Mutating a nanobody against CbiX

The starting design was a 123-residue nanobody modelled against the cobalamin biosynthesis protein CbiX from a Planctomycetota bacterium.

Target sequence: MLGILLVDHGSRRAEANAQLDDMAARVARLLPPGTPLATAHLDVCAPTIADGIAVLLARGCDELRVLLYFLSDGRHVREDIPGLVRAALAAHPQVRWSMGGALGPDDVLAQLMLARAGITPASSPP

Starting nanobody: QVQLQESGGGLVQAGGSLRVSCAASGRTSGIKKMAWFRQAPGKEREFLAAMLSRRETYYGDSVRGRFTISRDYAKNSVDLQLDGLRPEDTAVYYCAADLLISYGVSESDYLYWGQGTQVTVSS

The two are predicted to dock like this:
């Protein structure tokens, strides 16, 4: 059974951490109903990556897909997150997993930035 | 380590309204989703409504438009407003909670359960 782990950096601000849950609900709406999705924070606060993986494993997931709520490829994306996932799965060698990339750069993200600023994009072909 | 306590059940006439409430205690910081189910005698538990995250709700087909799930911040509870009640709405109403975010409607999607509150709708 496929389980989804949605990861951000984590924050001391509760409002910022709650935004990950809001994003998770939006992701879940695009998935088959009942698809297990856990949220996790890389650092700062619970639930941690290990916490999120534990909940997915307890639900019976044997394949994990890690989604990153990170704008760019940095050390966290390339090293820290994969390292923490491997550590959490050390006792579960039959669980397969993979990880998506960072969100940006991407044309969809650029369009969103303009929309949030109330700027209408110039009419140009793709 | 999560305990759920339902309240607000009772007897009401057909066409009437009732509000049931669910309070969570214990290690509640991990709860990502709360839902309401009901079970009439001899029937399977039926999904009614769920609240996932601060902003997202969804409903079972049989109760859409008549029941409303909401959070009551003064009572720190997740409530279900039951409007336009009919005798066939008579059931035990159960609160459920889970540590995952999903749009599932099955009993197996929820880890924690309350003991239920009886709602009886007279004709």

Residues are numbered sequentially along each chain, not by an antibody scheme. CDR1 and CDR2 lay along a target helix. Binder K32 formed a salt bridge with target D21, binder R54 and R55 with target D22, and binder E56 with target R29, while binder L52 covered target A25. In CDR3, L100 nestled among target P36, L37, A38, V55 and R59, and I101 made a backbone hydrogen bond with the target strand at L37. Binder D98 paired with target R59, and binder Y103 lay against target A28 and R29.

All structures and binding outcomes here were computed, not measured. Each step mutated the baseline, meaning the best design up to that point.

Step 1 was G104W in CDR3, where the glycine only grazed target G34. Set against the baseline, the variant was predicted to bind less well, and it was dropped. The tryptophan rested on target P33 and G34, and new polar contacts appeared elsewhere with target R26 and R59. These additions did not explain the loss; the loop may have needed glycine's backbone freedom.

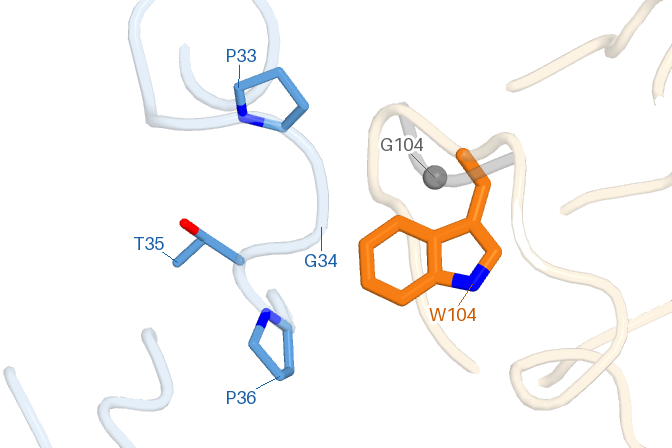
G104W near target P33, G34, T35 and P36, with the old side chain gray, the new one orange and target residues blue. Only one of the repeated predictions is pictured each time, with dashes for its possible hydrogen bonds; the text counts only contacts that most of the models share.

Step 2 was R54E in CDR2. The arginine had touched target A18 and formed a salt bridge with target D22. With R54E included, the binder was expected to underperform the baseline, so arginine stayed. The glutamate found no lasting contact, and binder S53 lost its hydrogen bond to target D22. A negative charge probably sat poorly near the target's acidic E15 and D22.

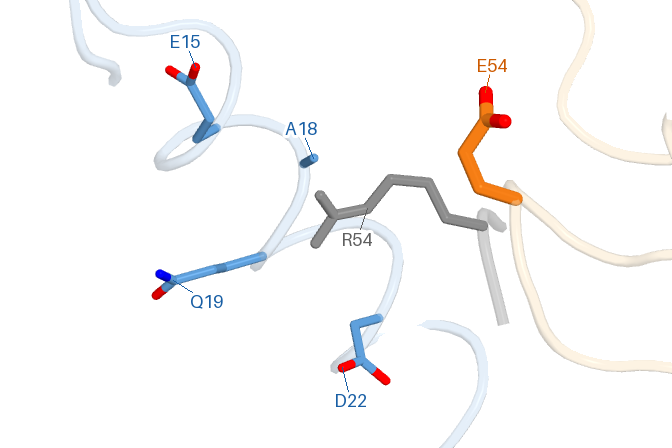
R54E with target E15, A18, Q19 and D22.

Step 3 combined K32Y, R55S and Y103S. The lysine and arginine had paired with target D21 and D22 respectively, and the tyrosine had covered target A28 and R29 while hydrogen bonding to the A25 backbone. The binder bearing all three fell far below the baseline in predicted binding and was discarded. It could not be placed reliably on the target. Losing charge pairs and an aromatic surface together was a plausible cause, though this step could not separate them.

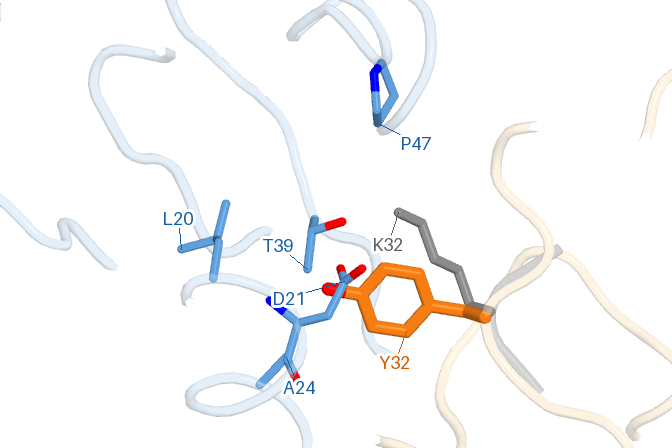
K32Y, with the variant overlaid on the earlier pose, near target D21, T39 and P47.

Step 4 was S102I in CDR3, where the serine lay against target G34. In predicted binding, S102I was an improvement, and it entered the baseline. The isoleucine reached target P36 as well as G34, and its branched hydrocarbon probably suited the proline ring. Nearby, binder Y103 traded its hydrogen bond to target A25 for a backbone pairing with target G34. Binder E56 and T57 gained polar contacts with target R26 and R29 respectively, while binder L99 and L100 eased away from target V55 and L37.

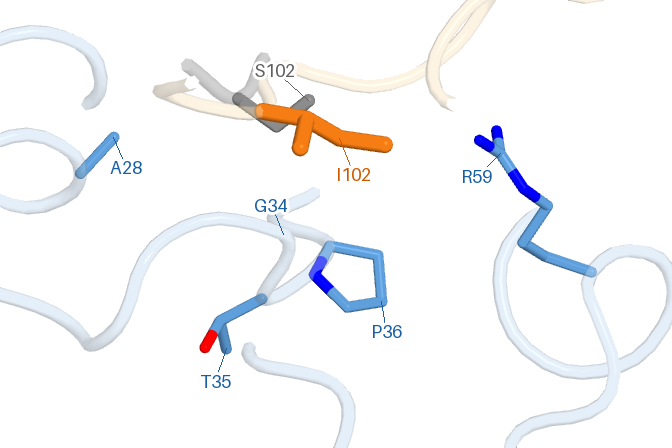
S102I beside target G34, T35 and P36.

Step 5 was R55S. In this baseline the arginine formed salt bridges with target E15 and D22. When the two designs were compared, their modelled binding was indistinguishable, and the mutation was not kept. The serine hydrogen bonded to target D22, suggesting that a small polar group could stand in for the charge.

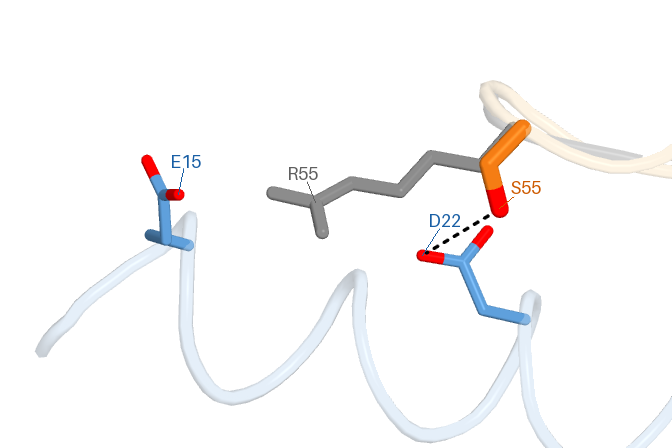
R55S with target E15 and D22.

Step 6 was K32T in CDR1. The lysine had paired with target D21 and hydrogen bonded to target T39. As long as it carried K32T, the binder was predicted to fall far short of the baseline, so lysine was retained. No dependable binding arrangement emerged. Threonine is short and uncharged, and it probably could not replace an amine that linked the target's helix and strand.

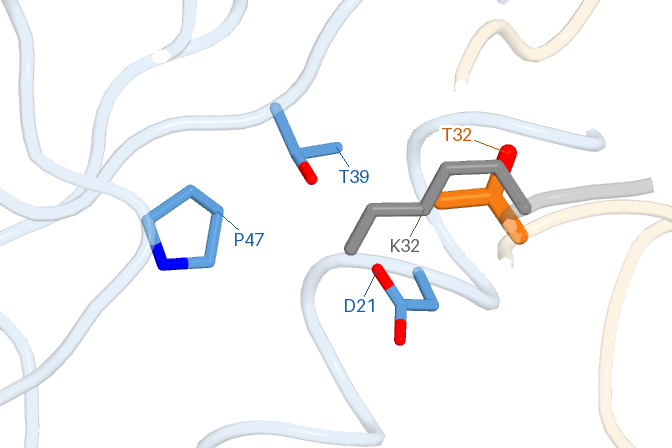
K32T with target D21, T39 and P47.

Step 7 was D109F in CDR3, where the aspartate only brushed target G34 and R59. The binder bearing D109F outperformed the baseline in the predictions and replaced it. The phenylalanine settled against target G34. Glycine leaves its backbone exposed, which may have offered the flat ring a convenient surface.

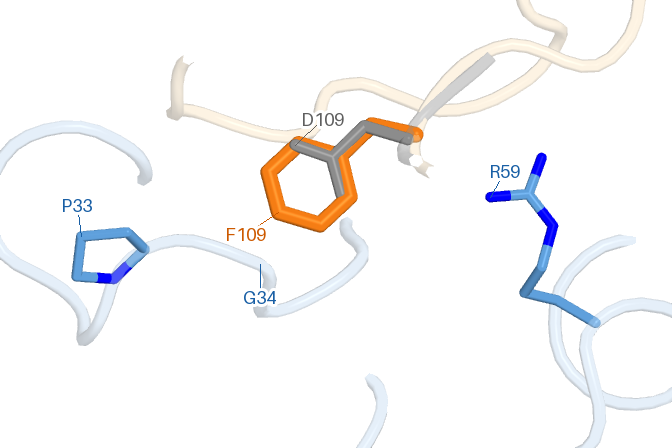
D109F near target P33, G34 and R59.

Step 8 was R55T, replacing an arginine that lay against target D22 and paired with its charge. For computed binding, this was neither a gain nor a loss, and the baseline stood. The threonine touched target D22 and hydrogen bonded to it, while binder E56 gained packing against target R26. As with serine, a hydroxyl seemed sufficient.

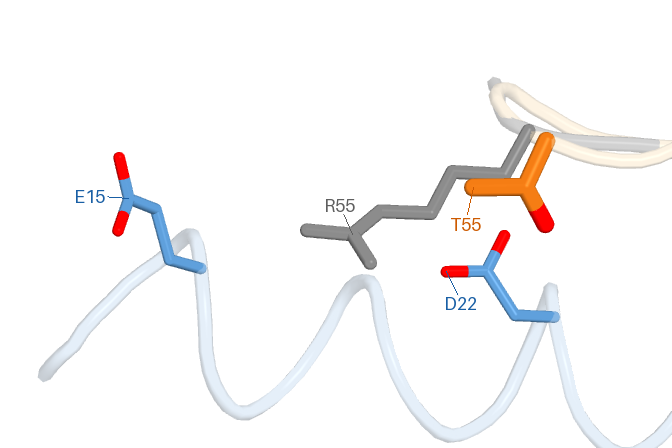
R55T with target E15 and D22.

Step 9 combined K32F, R55S and Y103L. The lysine had held target D21 and T39, the arginine target D22, and the tyrosine target A28, R29 and G34. Against the baseline, the variant's predicted binding was far inferior, and it was set aside. The phenylalanine had no stable partner, the serine hydrogen bonded to target D22, and the leucine kept the tyrosine's partners. Losing the lysine probably contributed, given step 6, but the leucine could not be cleared.

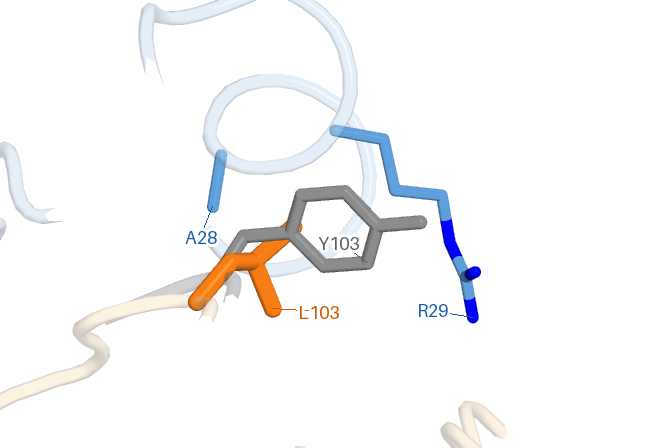
Y103L, one of this step's mutations, with target A28 and R29.

Step 10 combined E56Q, T57D and D98W. The glutamate had formed salt bridges with target R26 and R29, the threonine a backbone hydrogen bond to target R29, and the aspartate a salt bridge with target R59. With these mutations present, the binder was expected to trail the baseline by a wide margin, and none was kept. Its position on the target became uncertain. Removing the acids that faced the target's arginines was a likely cause, though no single mutation could be blamed.

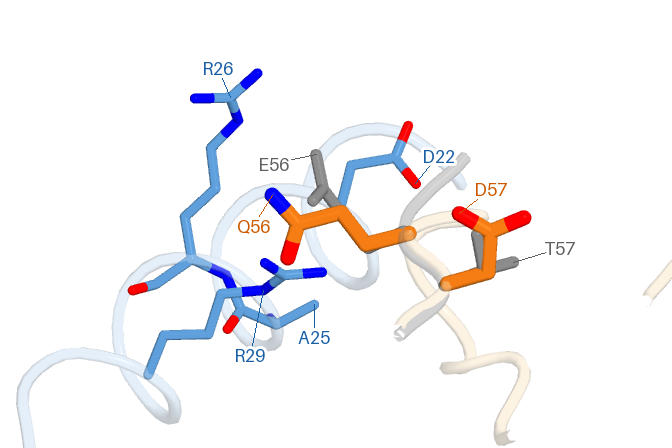
E56Q and T57D, overlaid on the earlier pose, with target D22, A25, R26 and R29.

Step 11 was Y103L alone. The tyrosine had rested on target A28 and R29, its backbone bonded to that of target G34. The binder bearing Y103L was predicted to underperform the baseline severely, so tyrosine stayed. The leucine kept all those partners; elsewhere, binder L99 gained contact with target V55 and binder R54 lost its salt bridge to target D22. The contacts hardly explained so large a drop. Perhaps the broad ring covered the end of the helix in a way leucine could not.

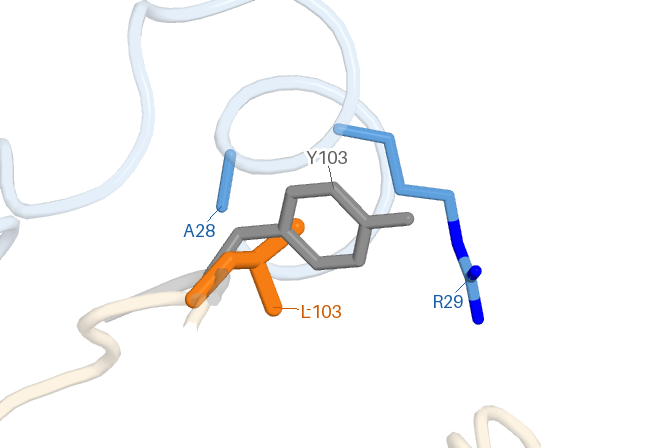
Y103L beside target A28 and R29.

Step 12 combined R54M, Y58F and L99M. The arginine had touched target A18 and paired with target D22, whereas the tyrosine and leucine only skimmed target R29 and V55 respectively. In predicted binding the set was a move backward from the baseline, and it was dropped. Binder M54 scarcely reached target D22, and the other two positions stayed peripheral. The lost salt bridge was the likeliest cause, consistent with step 2, but it was not isolated.

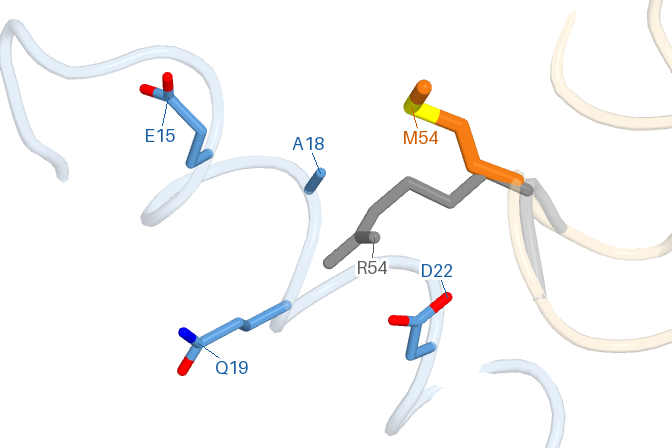
R54M with target E15, A18, Q19 and D22.

Step 13 was L52D in CDR2, where the leucine covered target A25. Compared with the baseline, the variant's computed binding was far weaker, and leucine was retained. The variant had no trustworthy placement on the target. Pressing a carboxylate against alanine's methyl group would probably strip away its water with little in return.

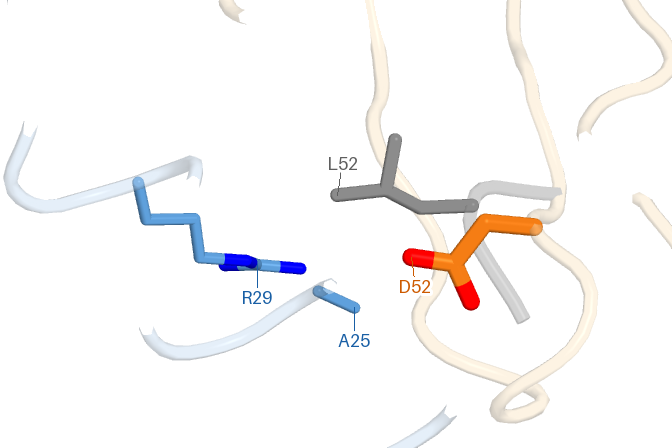
L52D, overlaid on the earlier pose, with target A25 and R29.

Step 14 combined K33M, R55T and E107A. The CDR1 lysine and CDR3 glutamate had no persistent contact with the target, and the arginine paired with target D22. With all three included, the binder was predicted to outbind the baseline, and they were carried forward. Binder T55 hydrogen bonded to target D22 and binder E56 leaned on target R26, while binder M33 and A107 stayed off the interface. R55T alone had been neutral, so the gain probably involved K33M, E107A or the combination. The contacts did not explain it.

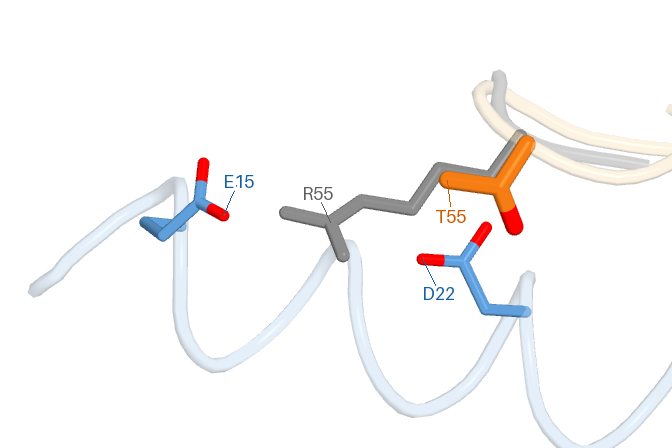
R55T, one of this step's mutations, with target E15 and D22.

Step 15 was L52M, again replacing the leucine over target A25. The binder bearing L52M performed like the baseline in the predictions, and leucine stayed. The methionine kept target A25 and also reached target R29. Taken with L52D, this suggested that nonpolar character mattered more here than exact shape.

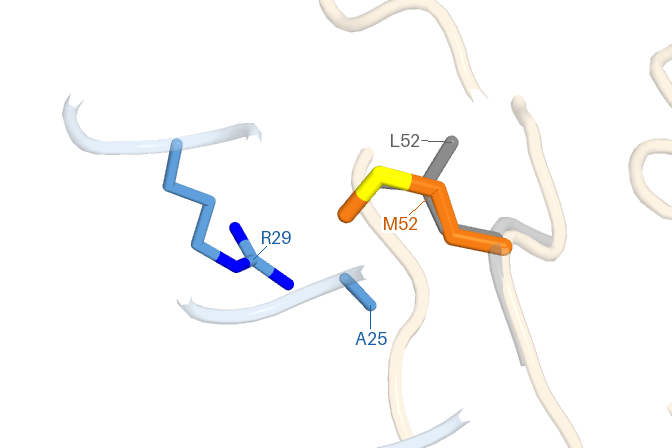
L52M with target A25 and R29.

Step 16 combined Y58F, D98L and L100V. The tyrosine had grazed target R29, the aspartate had paired with target R59, and the leucine had sat among target A38, V55, L56 and R59. For modelled binding, the combination was a setback, and the baseline stood. Binder F58 remained marginal and L98 lost the salt bridge. The shorter V100 touched target P36, V55 and R59 but no longer A38 or L56. Either the missing charge or the shallower fit could have been responsible.

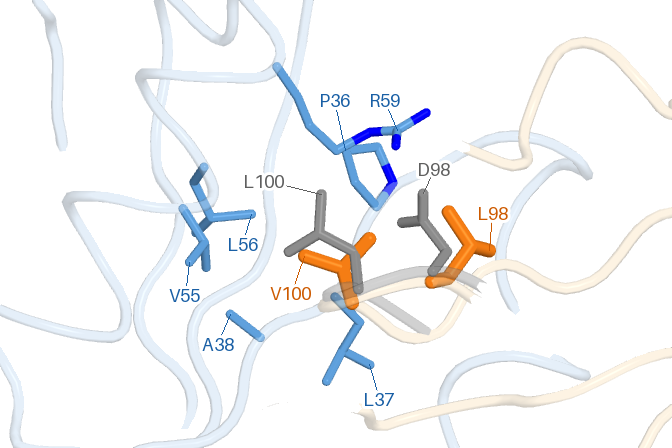
L100V and D98L with target P36, L37, A38, V55, L56 and R59.

Step 17 was L100G, removing the side chain that lay among target A38, V55, L56 and R59. Set beside the baseline, the variant's predicted binding was inferior, and it was not kept. The glycine made only glancing contact with target L37 and V55, and binder K32 lost its hydrogen bond to target T39. New contacts elsewhere with target P47 and R59 apparently could not make up for the uncovered nonpolar patch.

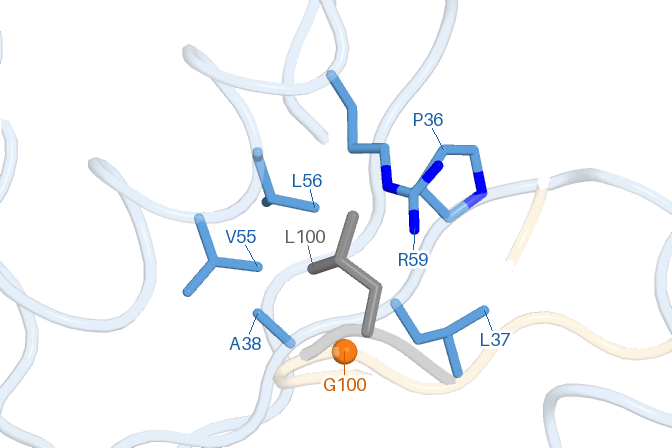
L100G with target P36, L37, A38, V55, L56 and R59.

Step 18 combined L99M, Y103R and L111Q in CDR3. The leucines had lightly touched target V55 and R59 respectively, and the tyrosine had covered target A28 and R29. With this set included, the binder was expected to underperform the baseline, which stayed unchanged. The arginine kept the tyrosine's partners, reached target P33, and hydrogen bonded to the backbone of target A28, R29 and L31. Binder Q111 settled against target R59, while binder M99 stayed marginal. The richer contacts did not explain the decline. Loss of the aromatic ring would fit step 11, but was not isolated here.

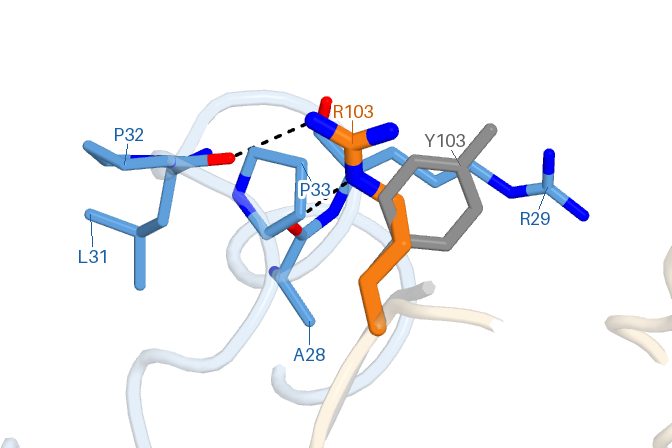
Y103R with target A28, R29, L31, P32 and P33.

The best design overall came from step 14 and carried K33M, R55T, S102I, E107A and D109F. It was predicted to bind far better than the start, and its interface was modelled with confidence.

Final nanobody: QVQLQESGGGLVQAGGSLRVSCAASGRTSGIKMMAWFRQAPGKEREFLAAMLSRTETYYGDSVRGRFTISRDYAKNSVDLQLDGLRPEDTAVYYCAADLLIIYGVSASFYLYWGQGTQVTVSS

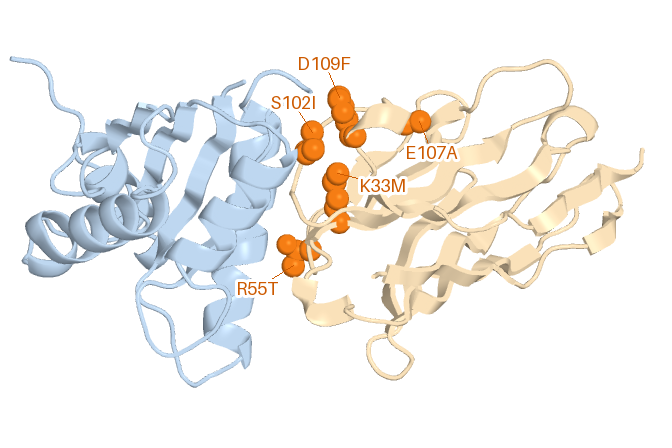
The whole final complex, with the target pale blue, the binder pale orange and side chains that differ from the start as orange spheres.

Along the target helix, the predictions favored matched charges. Binder K32 served target D21 and T39, and binder R54 faced the acidic stretch, pairing with target D22 earlier and E15 in the final design. Binder position 55 managed with a small hydroxyl side chain. Acids at binder positions 56 and 98 met target R26, R29 and R59, although they were only tested within combinations.

The predictions also favored leucine or methionine at binder position 52 over target A25, leucine at 100 in the patch around target A38, V55 and L56, and tyrosine at 103 against target A28 and R29, with CDR3 backbone bonds to target L37 and G34. The gains traceable to single mutations came from nonpolar side chains at binder positions 102 and 109, covering the target loop around G34 and P36. The changes to avoid, by these predictions, were removing the binder's lysine at 32 or ring at 103, placing an acid at 52 or 54, stripping the side chain from 100, and replacing the glycine at 104 with tryptophan.